Gluconokinase offers a binder a chemically mixed site, where acidic side chains sit close to exposed methionines, prolines and other nonpolar groups. A small helical protein has to cover the greasy parts without stranding the charges. Every structure here, and every rise, fall or lack of change in affinity, is a computed estimate rather than a measurement.

Target sequence: MGVSGCGKSTVGSLLAAKLGGKFFDGDDYHPQANIDKMASGQPLNDDDRQGWLESLRDLITSEAQAGRTAVIACSALKKKYRDLLREAGAEVSFIHLHGSRELLLERLTDRAAEGNHFMPATLLDSQLDTLEYPQGEPFTHILNISHSPASLADEAANQL

Starting binder, 92 residues: SLEFTPAEKQALIDIVERDYELIRVLDRQIPRFERELAAAEDDGDEAEARRLRAAIRRDRIIRARARVDFRRHDGELMARIRRQDAERRRRA

Predicted complex (target, then binder):
């Protein structure tokens, strides 16, 4: 978990490979109604995200029932979002990829220089303001994104 | 001249966030639909193939519009922030 630009998908894919499991991107699980709402010009609210988070919770339960390990990329910025995911019928561990505002901004700026579609700095600040830092939550591990993606995947695997 | 209230700033931030999120979701959905289309073509399922071609075409139009809207709305947000910051510095 973490804000956009922290390396969720890169680290998550490496972690899944290390655990012999599957990687899933949470952005693939938006209901079509949410996509249609955004296309009509309206932002999503917490109620709209509820259905999306429930789909991810059910994915966790389904993969666990099949005896598989699932690694899911999801921002999960609020504690109530994390608590909803913890309702899955399996133990859920959160890996928070933490970075200073300055480091995150530098990485977003580097992506813009490459011509990639990127999150602007104003959205980064909004996500950081939304982020309820998960320190002290059960089965939650905080890693520093200054480390390489391979090192972060190793650190995450060792903590699990 | 025009006052940029915290509520107006947040409303524009929400619009920029919607544009960004929509682009991000479609950047994933379009390639997924393209893979499903290839599988439908291999299976000879022409009804599904037609459905997927139409969905991909629709999503590409929406994404192109969202990219234009994103640049416009983000540009407006940054311009208003810069004017507000400049005015605040003059008052200090």

The binder meets the target mainly through its first helix, with support from its second. Each round mutates the parent sequence, meaning the best binder so far.

Round 1 tries S1Q+R65N+D74N. Binder S1 and R65 have no lasting target contact, while D74 rests against target P120. Predicted affinity holds level, and the parent sequence stays. N74 keeps the proline contact, suggesting that it needs no negative charge.

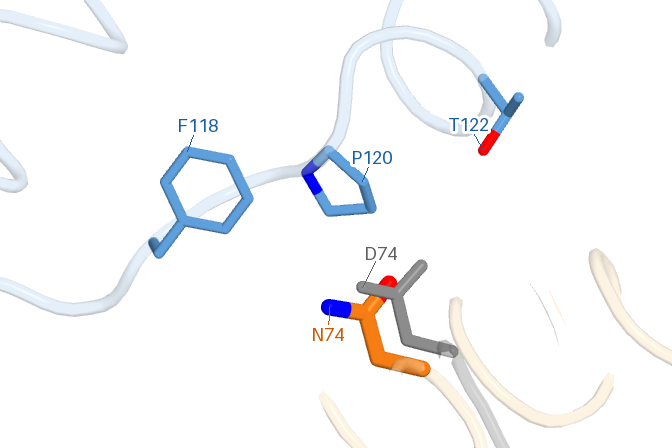
D74N near target F118, P120 and T122, with the old side chain gray, the new one orange and target residues blue. Here and below, any dashes link polar atoms that lie close in one sampled model; only those that persist from model to model count as bonds in the text.

Round 2 tests L22F+I23L+R28Y. Binder L22 lies against target M38 and A39, I23 touches target H117, and R28 forms salt bridges with target D25 and D28. Predicted affinity falls sharply, and no reliable binding pose emerges. Tyrosine cannot replace the charge pairing, a plausible cause, though the other mutations may contribute.

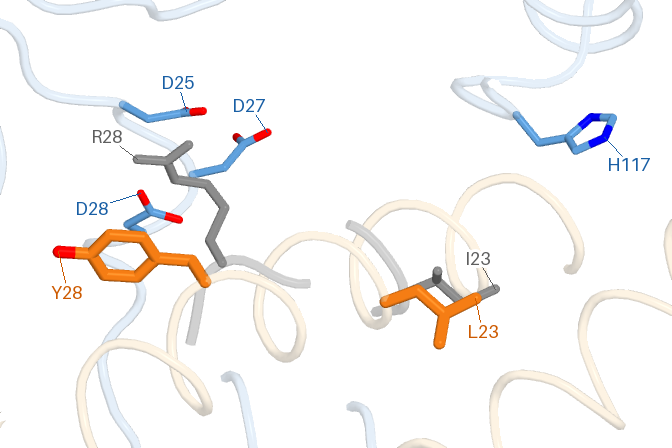
R28Y and I23L with target D25, D27, D28 and H117.

Round 3 takes R65N alone, at a second-helix position that does not engage the target. Predicted affinity is essentially unchanged. The asparagine finds no partner either, and is not kept.

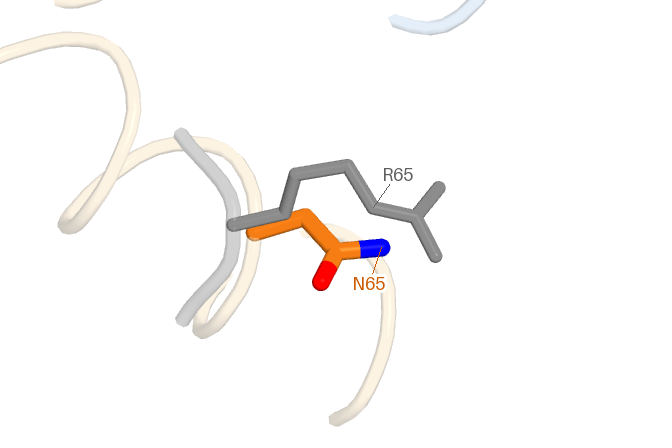
R65N, with no target residue near enough to draw.

Round 4 makes I13V+Y20P. Binder I13 grazes target L123 and S126, and Y20 nestles against target F118, M119 and L123. Predicted affinity falls steeply, leaving the pose uncertain. Proline is the likelier culprit, since it removes the aromatic ring and breaks the helix's backbone hydrogen bonding.

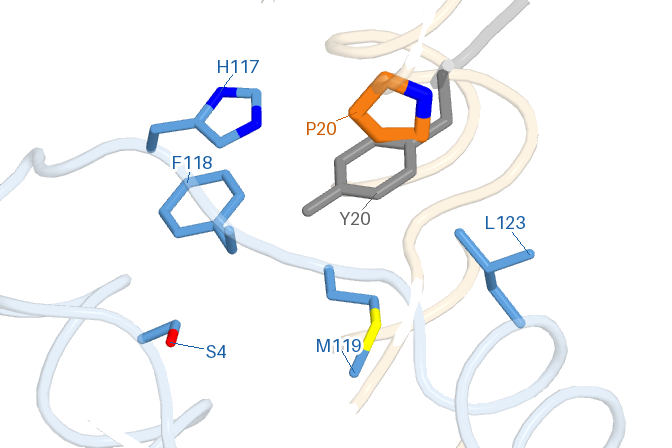
Y20P with target S4, H117, F118, M119 and L123.

In round 5, R18Y+I23F puts rings at both positions. Binder R18 runs along target M38, G41, Q42 and P43, hydrogen bonding to the G41 backbone, while I23 meets target H117. Predicted affinity falls, with no dependable pose. Either ring might fit poorly where an aliphatic chain sat.

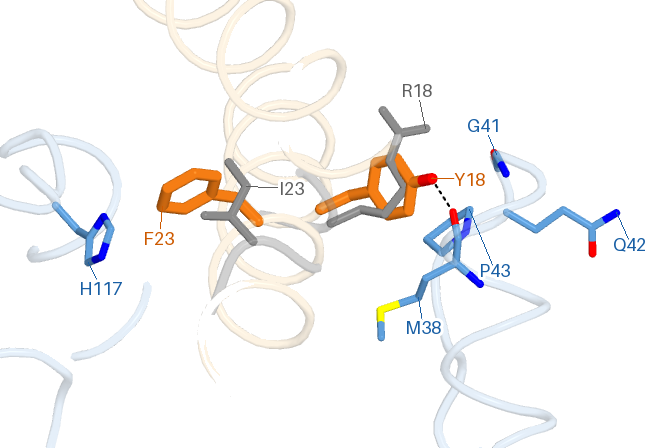
R18Y and I23F with target M38, G41, Q42, P43 and H117.

Round 6 introduces V16M, where the valine touches target L123. Predicted affinity rises, and this becomes the parent sequence. M16 only brushes target P120, T122 and L123, but binder Y20 gains contact with target H117, and binder F70 with L123. The longer, flexible side chain may help its neighbours settle.

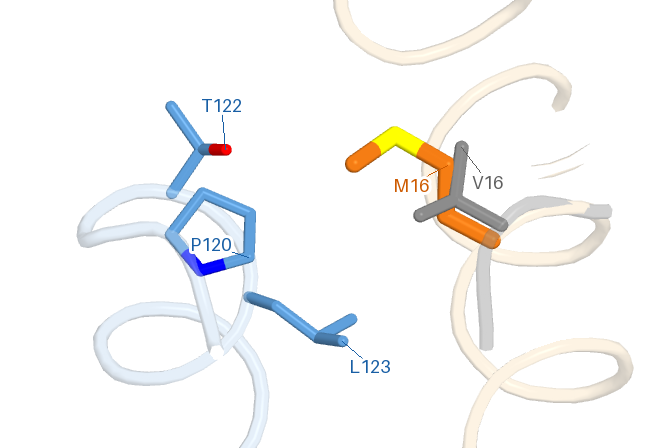
V16M with target P120, T122 and L123.

Round 7 tries M16V+I81V, shortening the methionine and an isoleucine that skims target T122. Predicted affinity falls. V16 returns to target L123, V81 loses touch with the target, and the contacts gained in round 6 disappear, as does a hydrogen bond from binder E17 to target S126. This fits a preference for methionine, although I81V may share the blame.

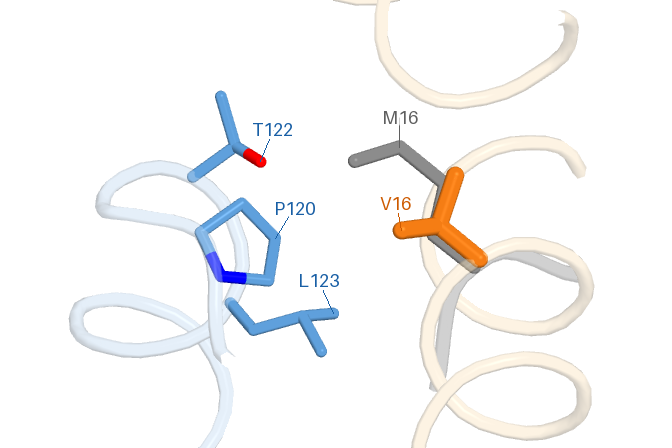
M16V with target P120, T122 and L123.

Round 8 pairs L22A+R28Q, changing the leucine beside target M38 and A39 and the arginine that bridges target D25 and D28. The result is a large fall in predicted affinity and no trustworthy pose. Alanine covers less nonpolar surface and glutamine has no charge, so either loss could matter.

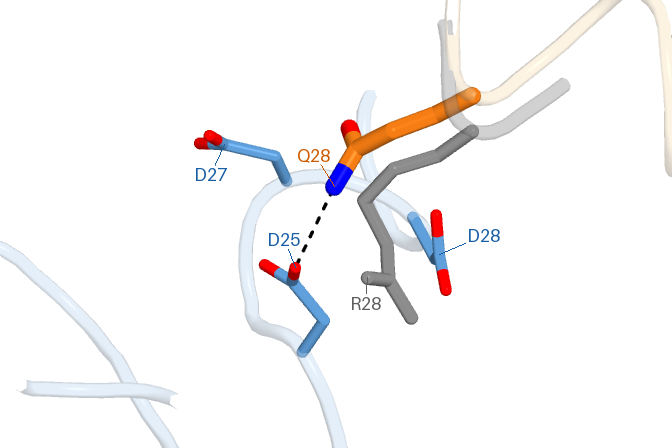
R28Q with target D25, D27 and D28.

Round 9 brings E17P+D74P. Binder E17 touches target L123 and hydrogen bonds to S126, and D74 sits against target P120. Predicted affinity falls far, and the complex cannot be placed with confidence. A proline in each helix probably distorts the backbone that presents the interface.

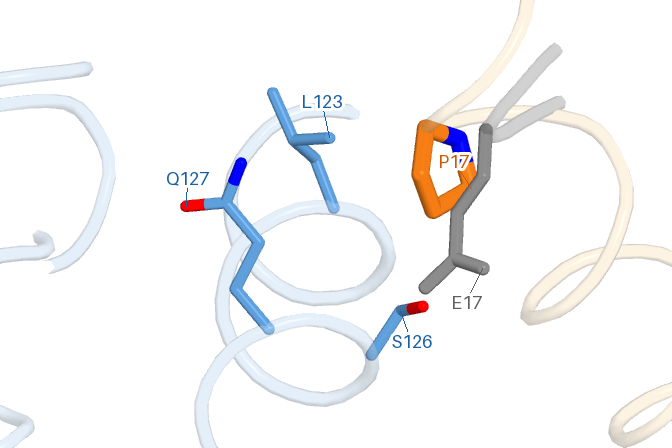
E17P with target L123, S126 and Q127.

Round 10 tests R18K, at the arginine stretched across target M38 and the G41 to P43 loop. Predicted affinity hardly moves, so arginine stays. Lysine still reaches target M38, G41 and P43 but gives up Q42 and the backbone hydrogen bond. A long, flexible, basic chain appears to be enough.

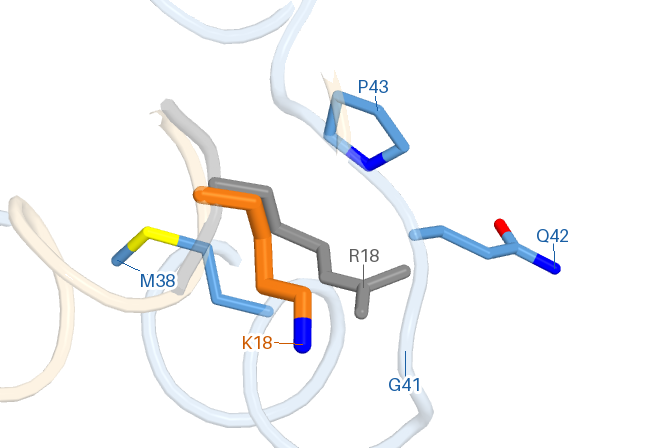
R18K with target M38, G41, Q42 and P43.

Round 11 makes E21F+L26D. Binder E21 touches target M38, hydrogen bonds to H30 and forms a salt bridge with R49, while L26 lightly contacts target I35. Predicted affinity falls heavily, without a credible pose. The ring may be too bulky, or aspartate, a poor helix former, may be unwelcome beside the target's isoleucine.

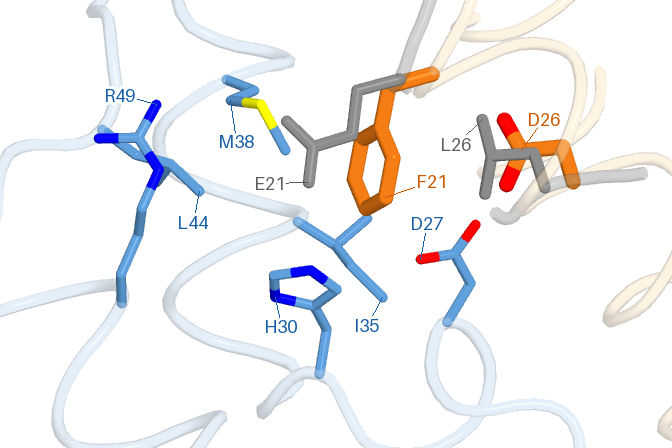
E21F and L26D with target D27, H30, I35, M38, L44 and R49.

Round 12 combines E17N+E21L+D74Y, replacing acids that meet target L123 and S126 (E17), H30, M38 and R49 (E21), and P120 (D74). Predicted affinity rises, and all three mutations carry forward. N17 keeps the S126 hydrogen bond, L21 retains only M38, and Y74 spans target F118 and P120. Binder D27 also reaches target H117. Better nonpolar coverage may explain the gain, though no single mutation can be credited. The E21 salt bridge is evidently dispensable in this combination, so its loss alone is unlikely to explain round 11.

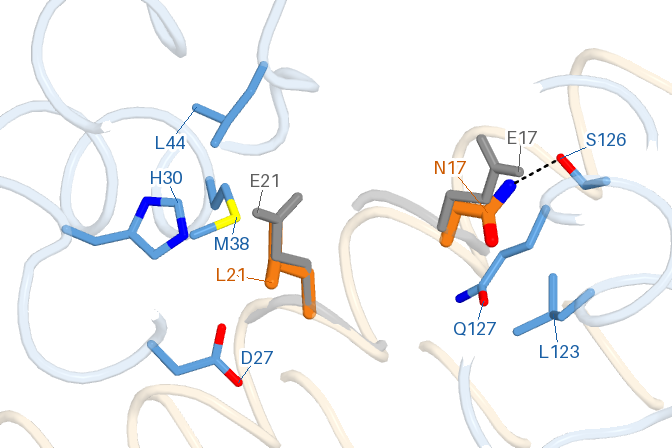
E21L and E17N with target D27, H30, M38, L44, L123, S126 and Q127.

Round 13 applies I13K+D14E+Q29R. Binder I13 has slight contact with target L123 and S126, Q29 with target Q32 and I35, and D14 has none that persists. Again predicted affinity rises, giving a new parent sequence. K13 forms a salt bridge with target D129, E14 reaches target P43, and R29 hydrogen bonds to target Q32. The binder shifts too: F4 and L12 meet target T122 and M16 meets M119, while N17 and R18 lose their hydrogen bonds and I62 leaves target A39. Together, the longer polar side chains seem to reach partners at the rim.

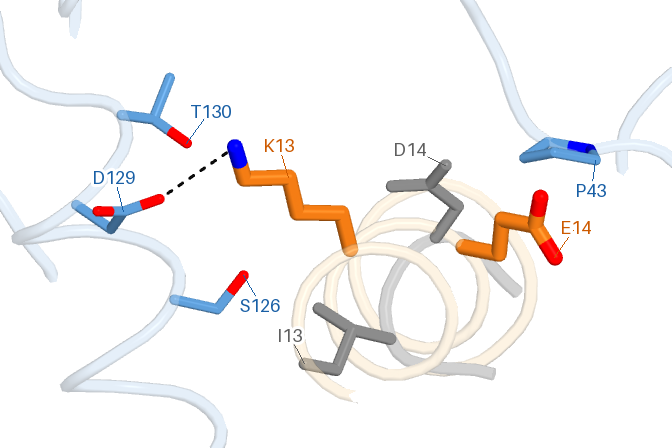
I13K and D14E with target P43, S126, D129 and T130, the earlier binder overlaid on the new pose.

Round 14 tries R65N+D69M, both at second-helix positions without stable target contacts. Predicted affinity falls markedly. Neither new residue engages the target, yet binder K13 swaps its D129 salt bridge for contact with target T122, which F4 and L12 leave. Binder R18 and I62 regain what they lost in round 13. Because R65N was neutral in an earlier parent, suspicion falls on D69M or the combination, but direct contacts do not explain the result.

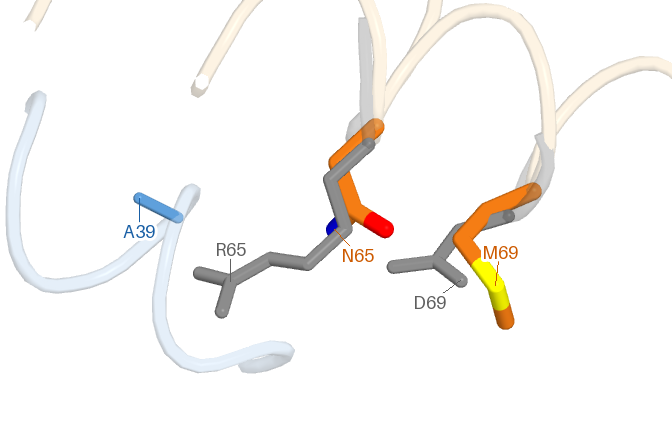
R65N and D69M with target A39.

Round 15 tests F70L+D85N. Binder F70 lies against target P120 and L123, and D85 has no regular target partner. Predicted affinity rises, and both mutations join the parent sequence. L70 contacts target F118 instead, while N85 remains unengaged. Binder I15 now meets target L123, K13 lies more snugly against D129, and Y20 trades L123 for a hydrogen bond to target S4. The smaller leucine may allow this repacking, although D85N could also contribute.

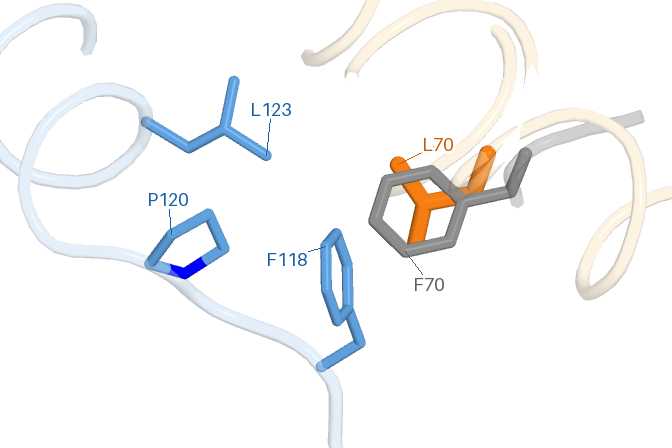
F70L with target F118, P120 and L123.

Round 16 makes L21Q+L22E. Both leucines touch target M38, with L21 also reaching target L44 and L22 reaching A39. Predicted affinity falls a long way, and the pose becomes unreliable. Position 21 has accommodated a polar glutamate before, so the charge at 22, or losing both leucines over this greasy patch, is the more likely problem.

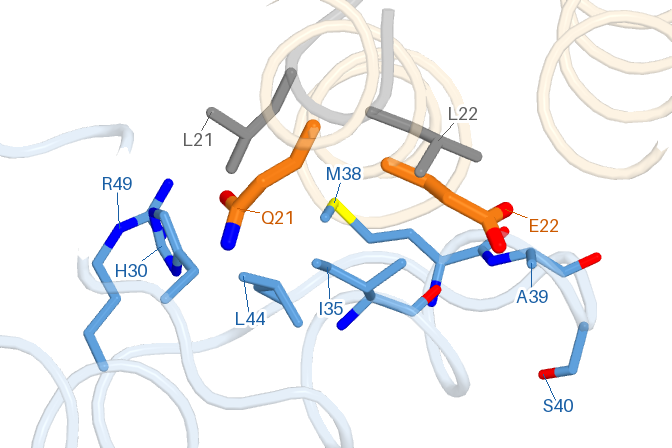
L21Q and L22E, overlaid on the parent's pose, with target H30, I35, M38, A39, L44 and R49.

Round 17 tries N17T+R18N. By now binder N17 hydrogen bonds to target R49 and, backbone to backbone, to L44, while R18 covers target M38 and G41 to P43. Predicted affinity falls sharply. T17 merely brushes M38 and R49, and N18 keeps only M38 and P43. Binder Y20 loses its bond to target S4 and L21 leaves L44, although binder R58 gains a salt bridge with target D36. Weaker anchoring along the target loop probably accounts for the fall.

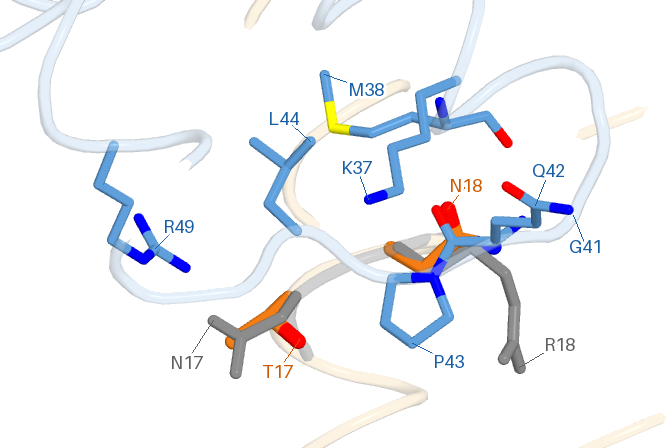
R18N and N17T with target M38, G41, Q42, P43, L44 and R49.

The best design is the parent sequence from round 15, carrying I13K+D14E+V16M+E17N+E21L+Q29R+F70L+D74Y+D85N. Its modelled interface is confident, and its predicted affinity is far above that of the start.

Final binder: SLEFTPAEKQALKEIMNRDYLLIRVLDRRIPRFERELAAAEDDGDEAEARRLRAAIRRDRIIRARARVDLRRHYGELMARIRRQNAERRRRA

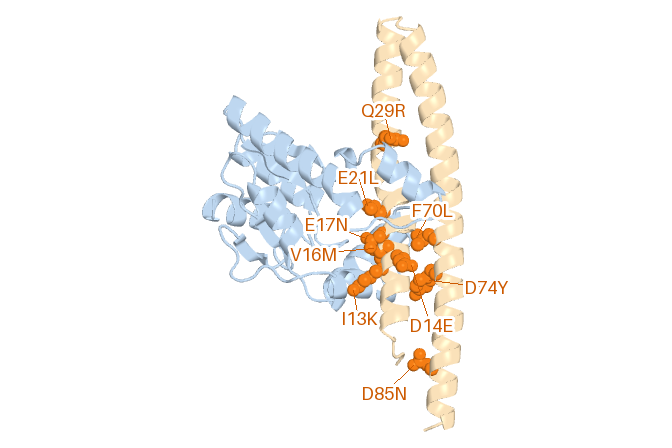
The final complex, with the target pale blue, the binder pale orange and side chains that differ from the start as orange spheres.

The predictions favor a binder that covers this target's nonpolar patches and matches its acids. Leucines at binder positions 21 and 22 suit the surface around target M38. Binder M16, Y20, L70 and Y74 supply nonpolar and aromatic cover from target H117 to L123, with the tyrosines also hydrogen bonding. Along the target's G41 to L44 loop and R49, the favored residues are asparagine at binder 17 and a long arginine or lysine at 18. Binder R24, R28 and R32 pair with the cluster of target D25, D27 and D28, while at the rim K13 meets target D129 and R29 meets target Q32.

The predictions disfavor prolines within the helices and combinations that remove R28, replace L22 or shorten position 18, although these were all tested alongside other mutations. Even positions without a target contact deserve care, since changing them can shift the modelled interface.